The target is a redoxin domain-containing protein from unclassified Actinomycetota.

Target sequence: MGSTFGVGRQAPTFTLPATDGGTVSLSDYRGDWLPVLVFFVADDPRTLARLTAFSAAAEALWGLRGQLVGVAVAEPEDLRRVEESSGGLSFPLLSDADGRVSRSYSAFGGPGSEATPLAVVVDRSGKIVWSGRDDQATPMAVIAAFRDVVR

Starting binder: MEYLYPTPEMTEEELEIRGAIGMVKLLIIQAKENGDKEEIKKLKKELEELSELSYKKYLERKAQ

All structures and changes in binding described here are computed predictions, not laboratory measurements.

## Variant 1: Y to K at position 5

The starting binder is the first template. Its loop residue Y5 only grazes target W62 and Q67. Mutation to lysine is predicted to be neutral and is not kept. K5 makes no lasting contact, suggesting that the ring contributes little.

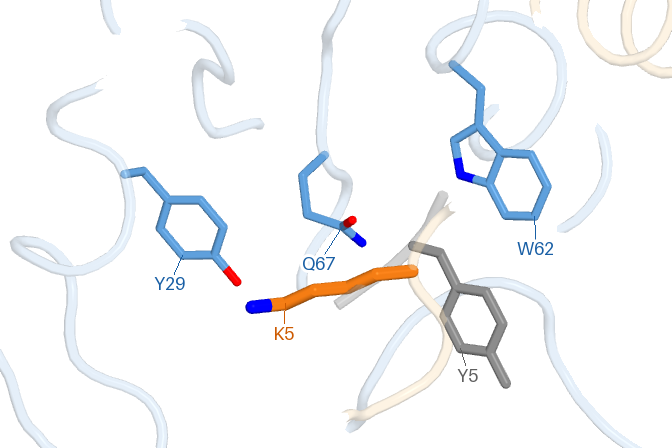
Y to K at position 5 near target Y29, W62 and Q67, with the old side chain gray, the new one orange and target residues blue. Only one of the repeated predictions is pictured each time, with dashes for its possible hydrogen bonds; a bond that most other predictions lack is treated as absent in the text.

## Variant 2: L to Y at position 15

L15, in the binder's first helix, rests against target W33. With tyrosine there, the design ranks worse. Y15 reaches both W33 and W62 of the target, but its larger, rigid ring probably fits this aromatic surface less well than leucine.

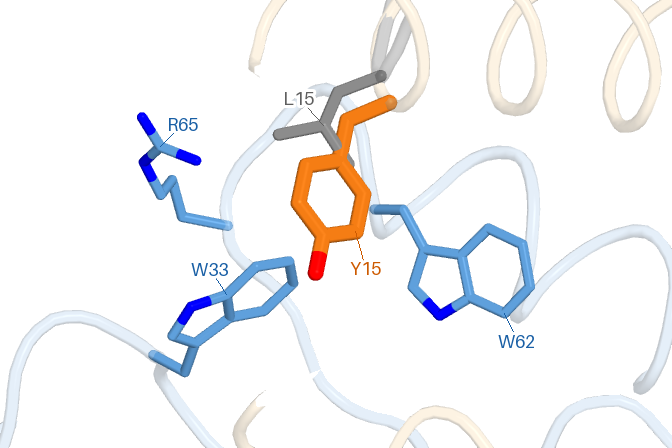
L to Y at position 15, with target W33, W62 and R65.

## Variant 3: L to E at position 15

Glutamate replaces the same leucine on target W33. Predicted affinity is far lower, and the binder can no longer be placed reliably. Although target R65 is nearby, burying a carboxylate against tryptophan likely costs more than any charge attraction repays.

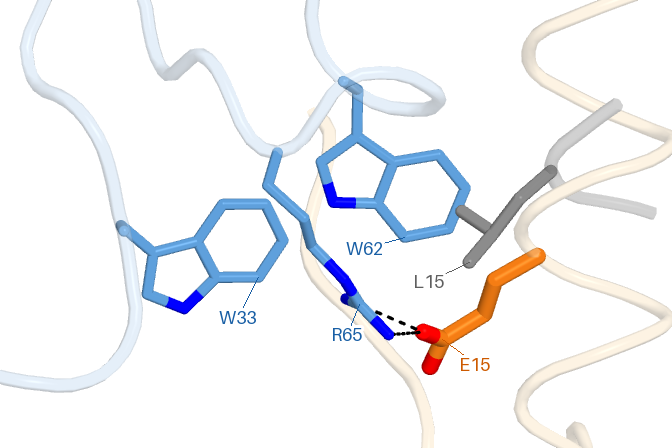
L to E at position 15, with target W33, W62 and R65.

## Variant 4: Positions 40 and 62

The mutations are I to T at position 40 and K to L at position 62, both in the binder's second helix and without steady target contacts. The pair is predicted to be neutral, and the template stays. Neither new residue engages the target.

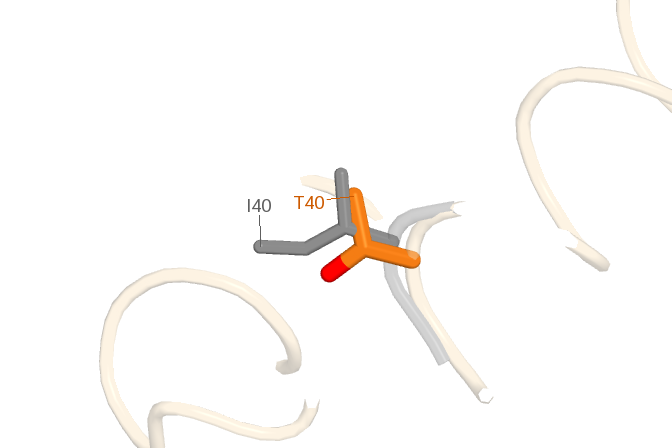
I to T at position 40, with no target residue close enough to draw.

## Variant 5: Positions 4 and 29

L to M at position 4 alters a loop residue with no stable partner, while I to W at position 29 enlarges a helix residue lying on target A53. This variant is a much poorer predicted binder. M4 brushes target Y29, W62, Q67 and S90, and binder W29 still meets target A53. Tryptophan may be too bulky there, but the contacts do not explain the loss, and neither mutation is tested alone.

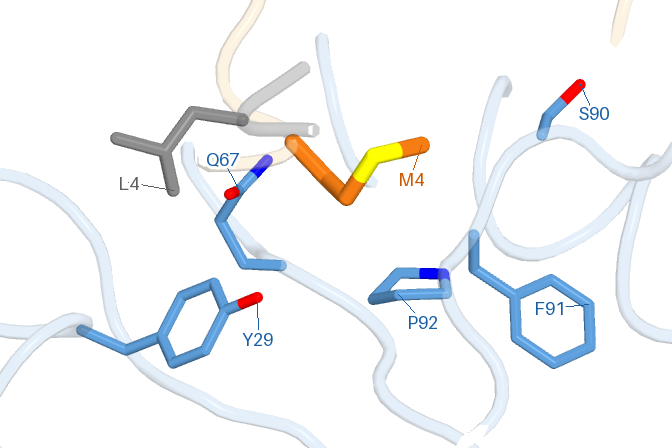
L to M at position 4, with target Y29, Q67, S90, F91 and P92.

## Variant 6: L to K at position 59

Binder L59, in the second helix, has no persistent contact with the target. Lysine leaves predicted affinity about the same and is not adopted. It too stays out of the interface, which probably explains the tolerance.

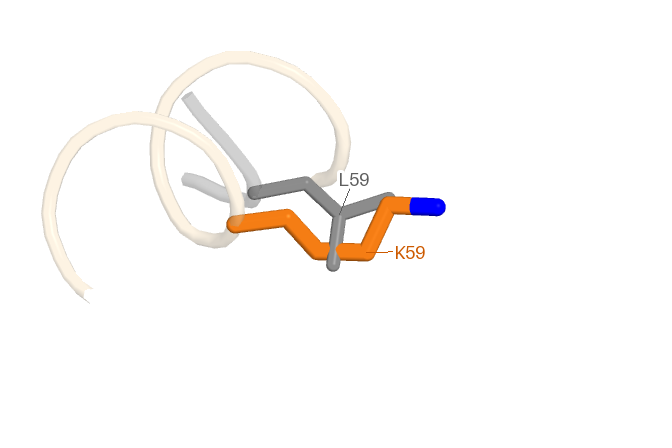
L to K at position 59, with no target residue within drawing range.

## Variant 7: Positions 18 and 23

R to E at position 18 accompanies M to P at position 23. Binder R18 forms a salt bridge with target E59 and leans on W62, while binder M23 covers target A60, M140 and I143. The pair is predicted to be strongly deleterious, leaving no dependable binding mode. Either mutation could suffice: glutamate should repel target E59, and proline removes a long hydrophobic side chain while disrupting helical hydrogen bonding.

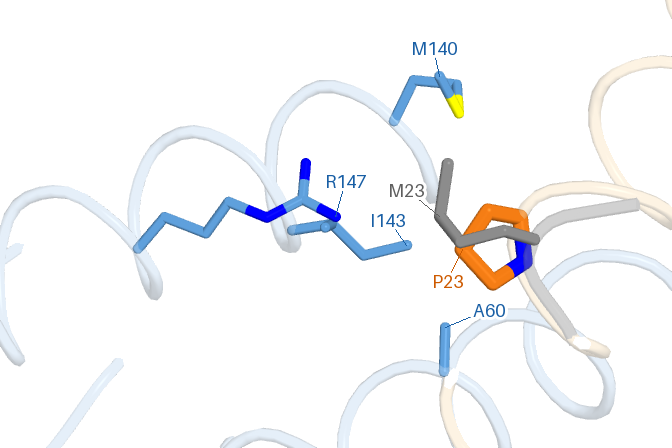
M to P at position 23, laid onto the template's pose, with target A60, M140, I143 and R147.

## Variant 8: L to Q at position 15

Glutamine, polar but uncharged, replaces the leucine against target W33. The variant ranks far worse. Q15 retains that contact, the backbone of binder Y3 gains a hydrogen bond to target Y29, and binder Y5 settles on target Q67. A loss despite these additions suggests that position 15 needs hydrophobic character as well as suitable size.

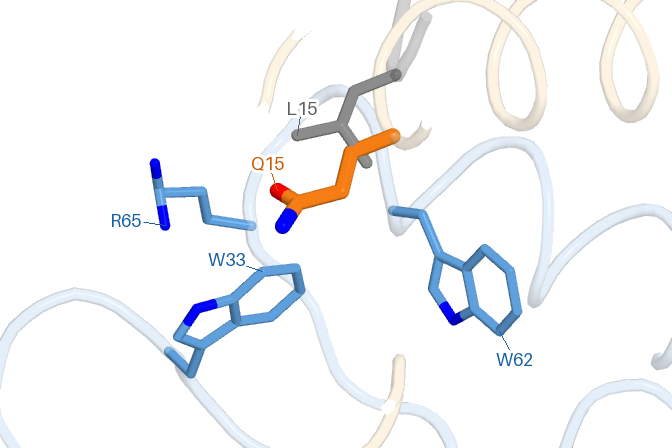
L to Q at position 15, with target W33, W62 and R65.

## Variant 9: Y to S at position 5

Serine replaces the tyrosine that skims target W62 and Q67. Predicted affinity is essentially unchanged, and the template stands. S5 makes the same faint contacts, again implying that the ring is dispensable.

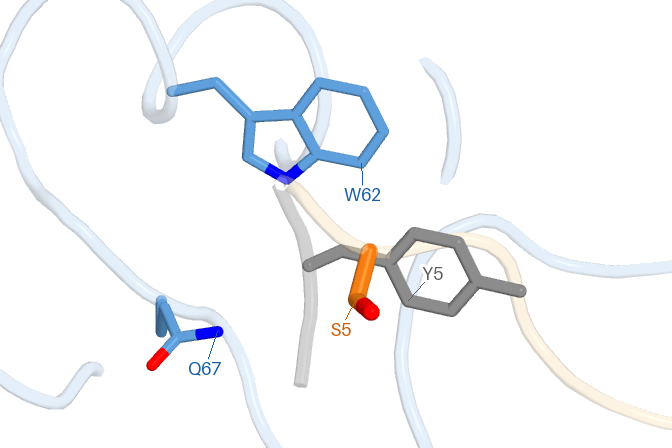
Y to S at position 5, with target W62 and Q67.

## Variant 10: Positions 15 and 19

L to Y at position 15 is combined with G to A at position 19. The leucine sits on target W33, and the glycine lightly touches target E59 and A60. The result is a poorer predicted binder. Y15 stays on target W33, and A19 packs against target A60. Since tyrosine alone also ranks worse, it is the likely cause, and alanine does not rescue it.

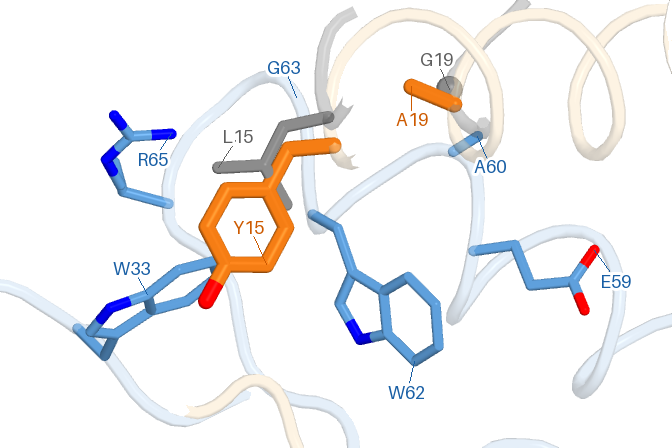
L to Y at position 15 and G to A at position 19, with target W33, E59, A60, W62, G63 and R65.

## Variant 11: Positions 5 and 16

Y to K at position 5 returns alongside E to N at position 16. Binder Y5 grazes target W62 and Q67, whereas binder E16 has no regular partner. The variant ranks better and becomes the template.

K5 and N16 only brush target W62 and G63, respectively, but the binder's loop gains contacts. Its Y3 meets target F91, and its L4 rests on target W62 and forms a backbone-to-backbone hydrogen bond with target L89. Because lysine alone is neutral, the gain appears to require N16, by itself or with K5, perhaps through an indirect shift in how the binder sits.

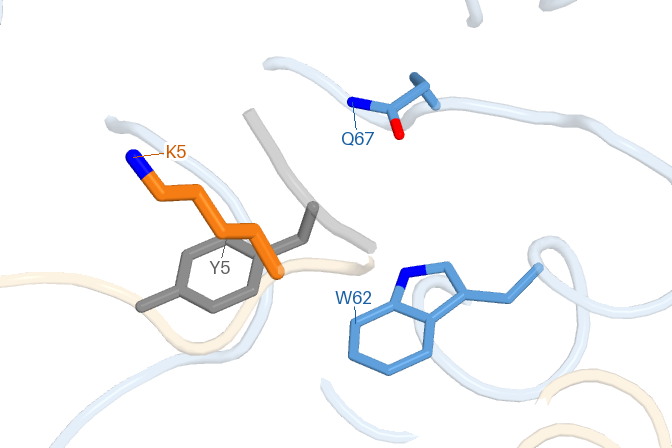
Y to K at position 5, with target W62 and Q67.

## Variant 12: Positions 1 and 3

M to Q at position 1 is paired with Y to P at position 3. In the template, M1 contacts target E84, and Y3 lies across target S90, F91 and P92. The pair is predicted to be beneficial, and both mutations are carried forward.

Q1 has no steady contact and P3 scarcely reaches target W62, but their neighbors rearrange. Binder L4 trades its packing on target W62 and S90 and its bond to L89 for a backbone hydrogen bond to S90. Binder K5 now hydrogen-bonds to the target's L89 backbone and lies against S90. Proline may stiffen the loop in a useful shape, although the two mutations' effects cannot be separated.

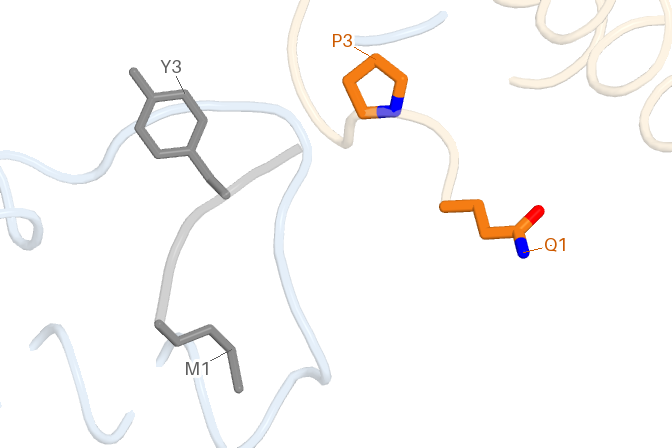
Y to P at position 3 and M to Q at position 1, with the old binder laid onto the new pose and no target residue close enough to draw.

## Variant 13: Positions 4 and 15

This variant carries L to F at position 4 and L to R at position 15. Binder L4 touches target G88 and bonds through its backbone to S90, while binder L15 nestles among target W33, W62 and R65. Predicted affinity is much lower, and no credible bound arrangement emerges. Arginine would bring positive charge to a hydrophobic contact beside target R65, though phenylalanine may share the blame.

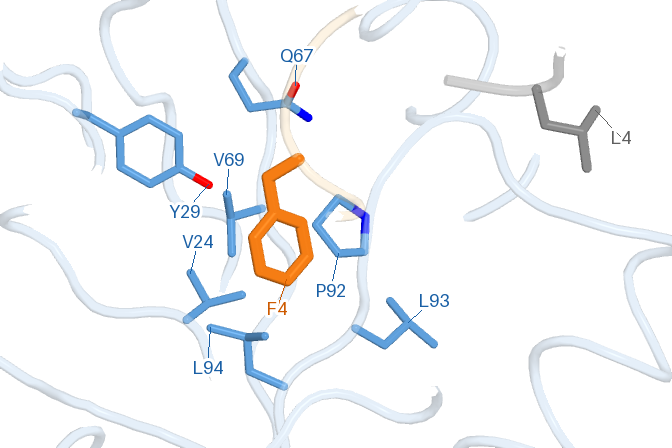
L to F at position 4, laid onto the template's pose, with target residues including V24, Y29, Q67 and P92.

## Variant 14: Positions 4 and 6

L to M at position 4 joins P to I at position 6. The leucine engages target G88 and S90, and the proline sits against target W33 and W62. The combination ranks far worse. M4 moves to target V24 and P92, I6 merely grazes target Q67, and binder K5 loses its hold on target L89, S90 and F91. Proline's ring may both fit the tryptophans and organize the loop. However, M4 also appears in variant 5 and cannot be excluded as a cause.

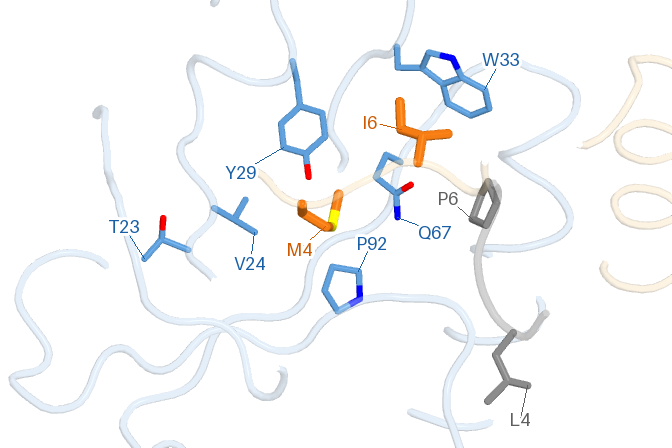
L to M at position 4 and P to I at position 6, with the old binder laid onto the new pose and target residues including V24, W33, Q67 and P92.

## Variant 15: Positions 12 and 22

The mutations are E to D at position 12 and G to Y at position 22. In the template, E12 lightly touches target R65, and G22 skims target A56, E59 and A60. Together they are predicted to be strongly deleterious, and the binder's placement becomes uncertain. Tyrosine probably cannot fit where glycine lets the helices approach closely, and the shorter aspartate may also reach target R65 less easily.

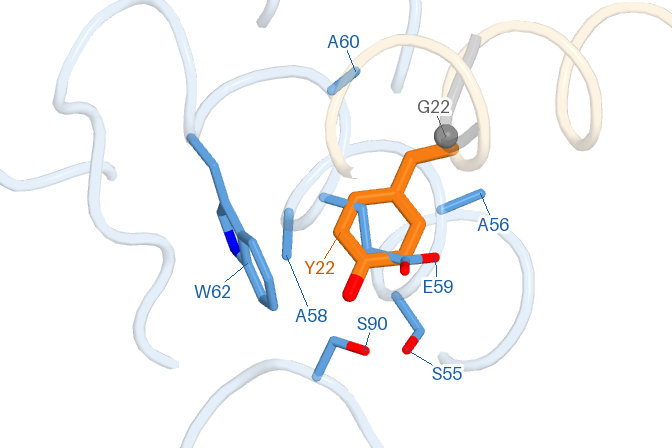
G to Y at position 22, laid onto the template's pose, with target residues including A56, E59 and A60.

## Variant 16: G to S at position 19

Binder G19 makes only glancing contact with target E59 and A60. Serine gives a better predicted binder and is kept. S19 packs against target A60 and hydrogen-bonds to its backbone, so the small hydroxyl side chain likely fills a narrow gap while finding a polar partner.

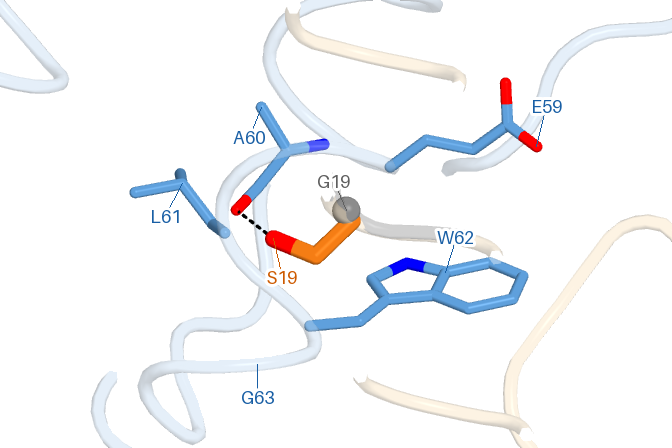
G to S at position 19, with target E59, A60, L61, W62 and G63.

## What the target favors

Variant 16 is the best design overall, ranking far better than the start, with a confidently predicted interface. It carries M to Q at position 1, Y to P at position 3, Y to K at position 5, E to N at position 16 and G to S at position 19.

Final binder: QEPLKPTPEMTEEELNIRSAIGMVKLLIIQAKENGDKEEIKKLKKELEELSELSYKKYLERKAQ

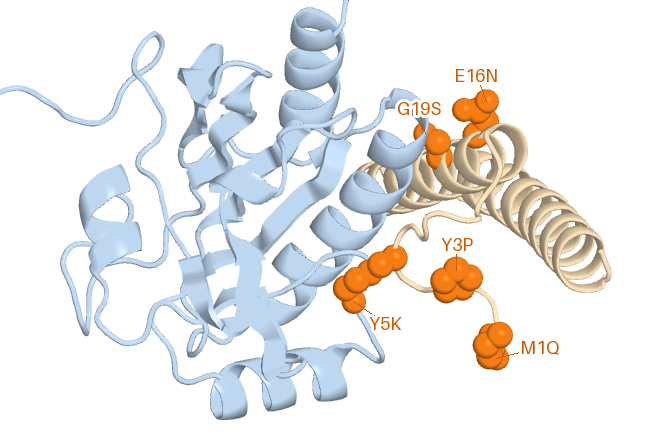
The final complex, with the target pale blue, the binder pale orange and side chains that differ from the start as orange spheres.

The predictions favor compact nonpolar side chains against target W33 and W62, supplied by binder L15 and P6, with M10 also on the latter tryptophan. The evidence is clearest for L15, where tyrosine ranks worse and glutamine or glutamate far worse. Further along the helix, binder M23, L26 and I29 cover a hydrophobic patch formed by target A53, A56, A57, A60, P139, M140 and I143. Binder R18 and K25 form salt bridges with target E59, as binder E12 does with target R65. These hydrophobic-patch and salt-bridge positions are not tested singly.

Near target A60, the predictions favor small residues: serine at binder position 19 and probably glycine at 22. They also favor a loop in which binder L4 and K5 hydrogen-bond to target S90 and L89, while the second-helix mutations tried make little difference. They argue against polar or charged residues at position 15 and, less certainly because the mutations come in pairs, against acid at 18, proline at 23, bulk at 22 or 29, and replacing L4 or P6.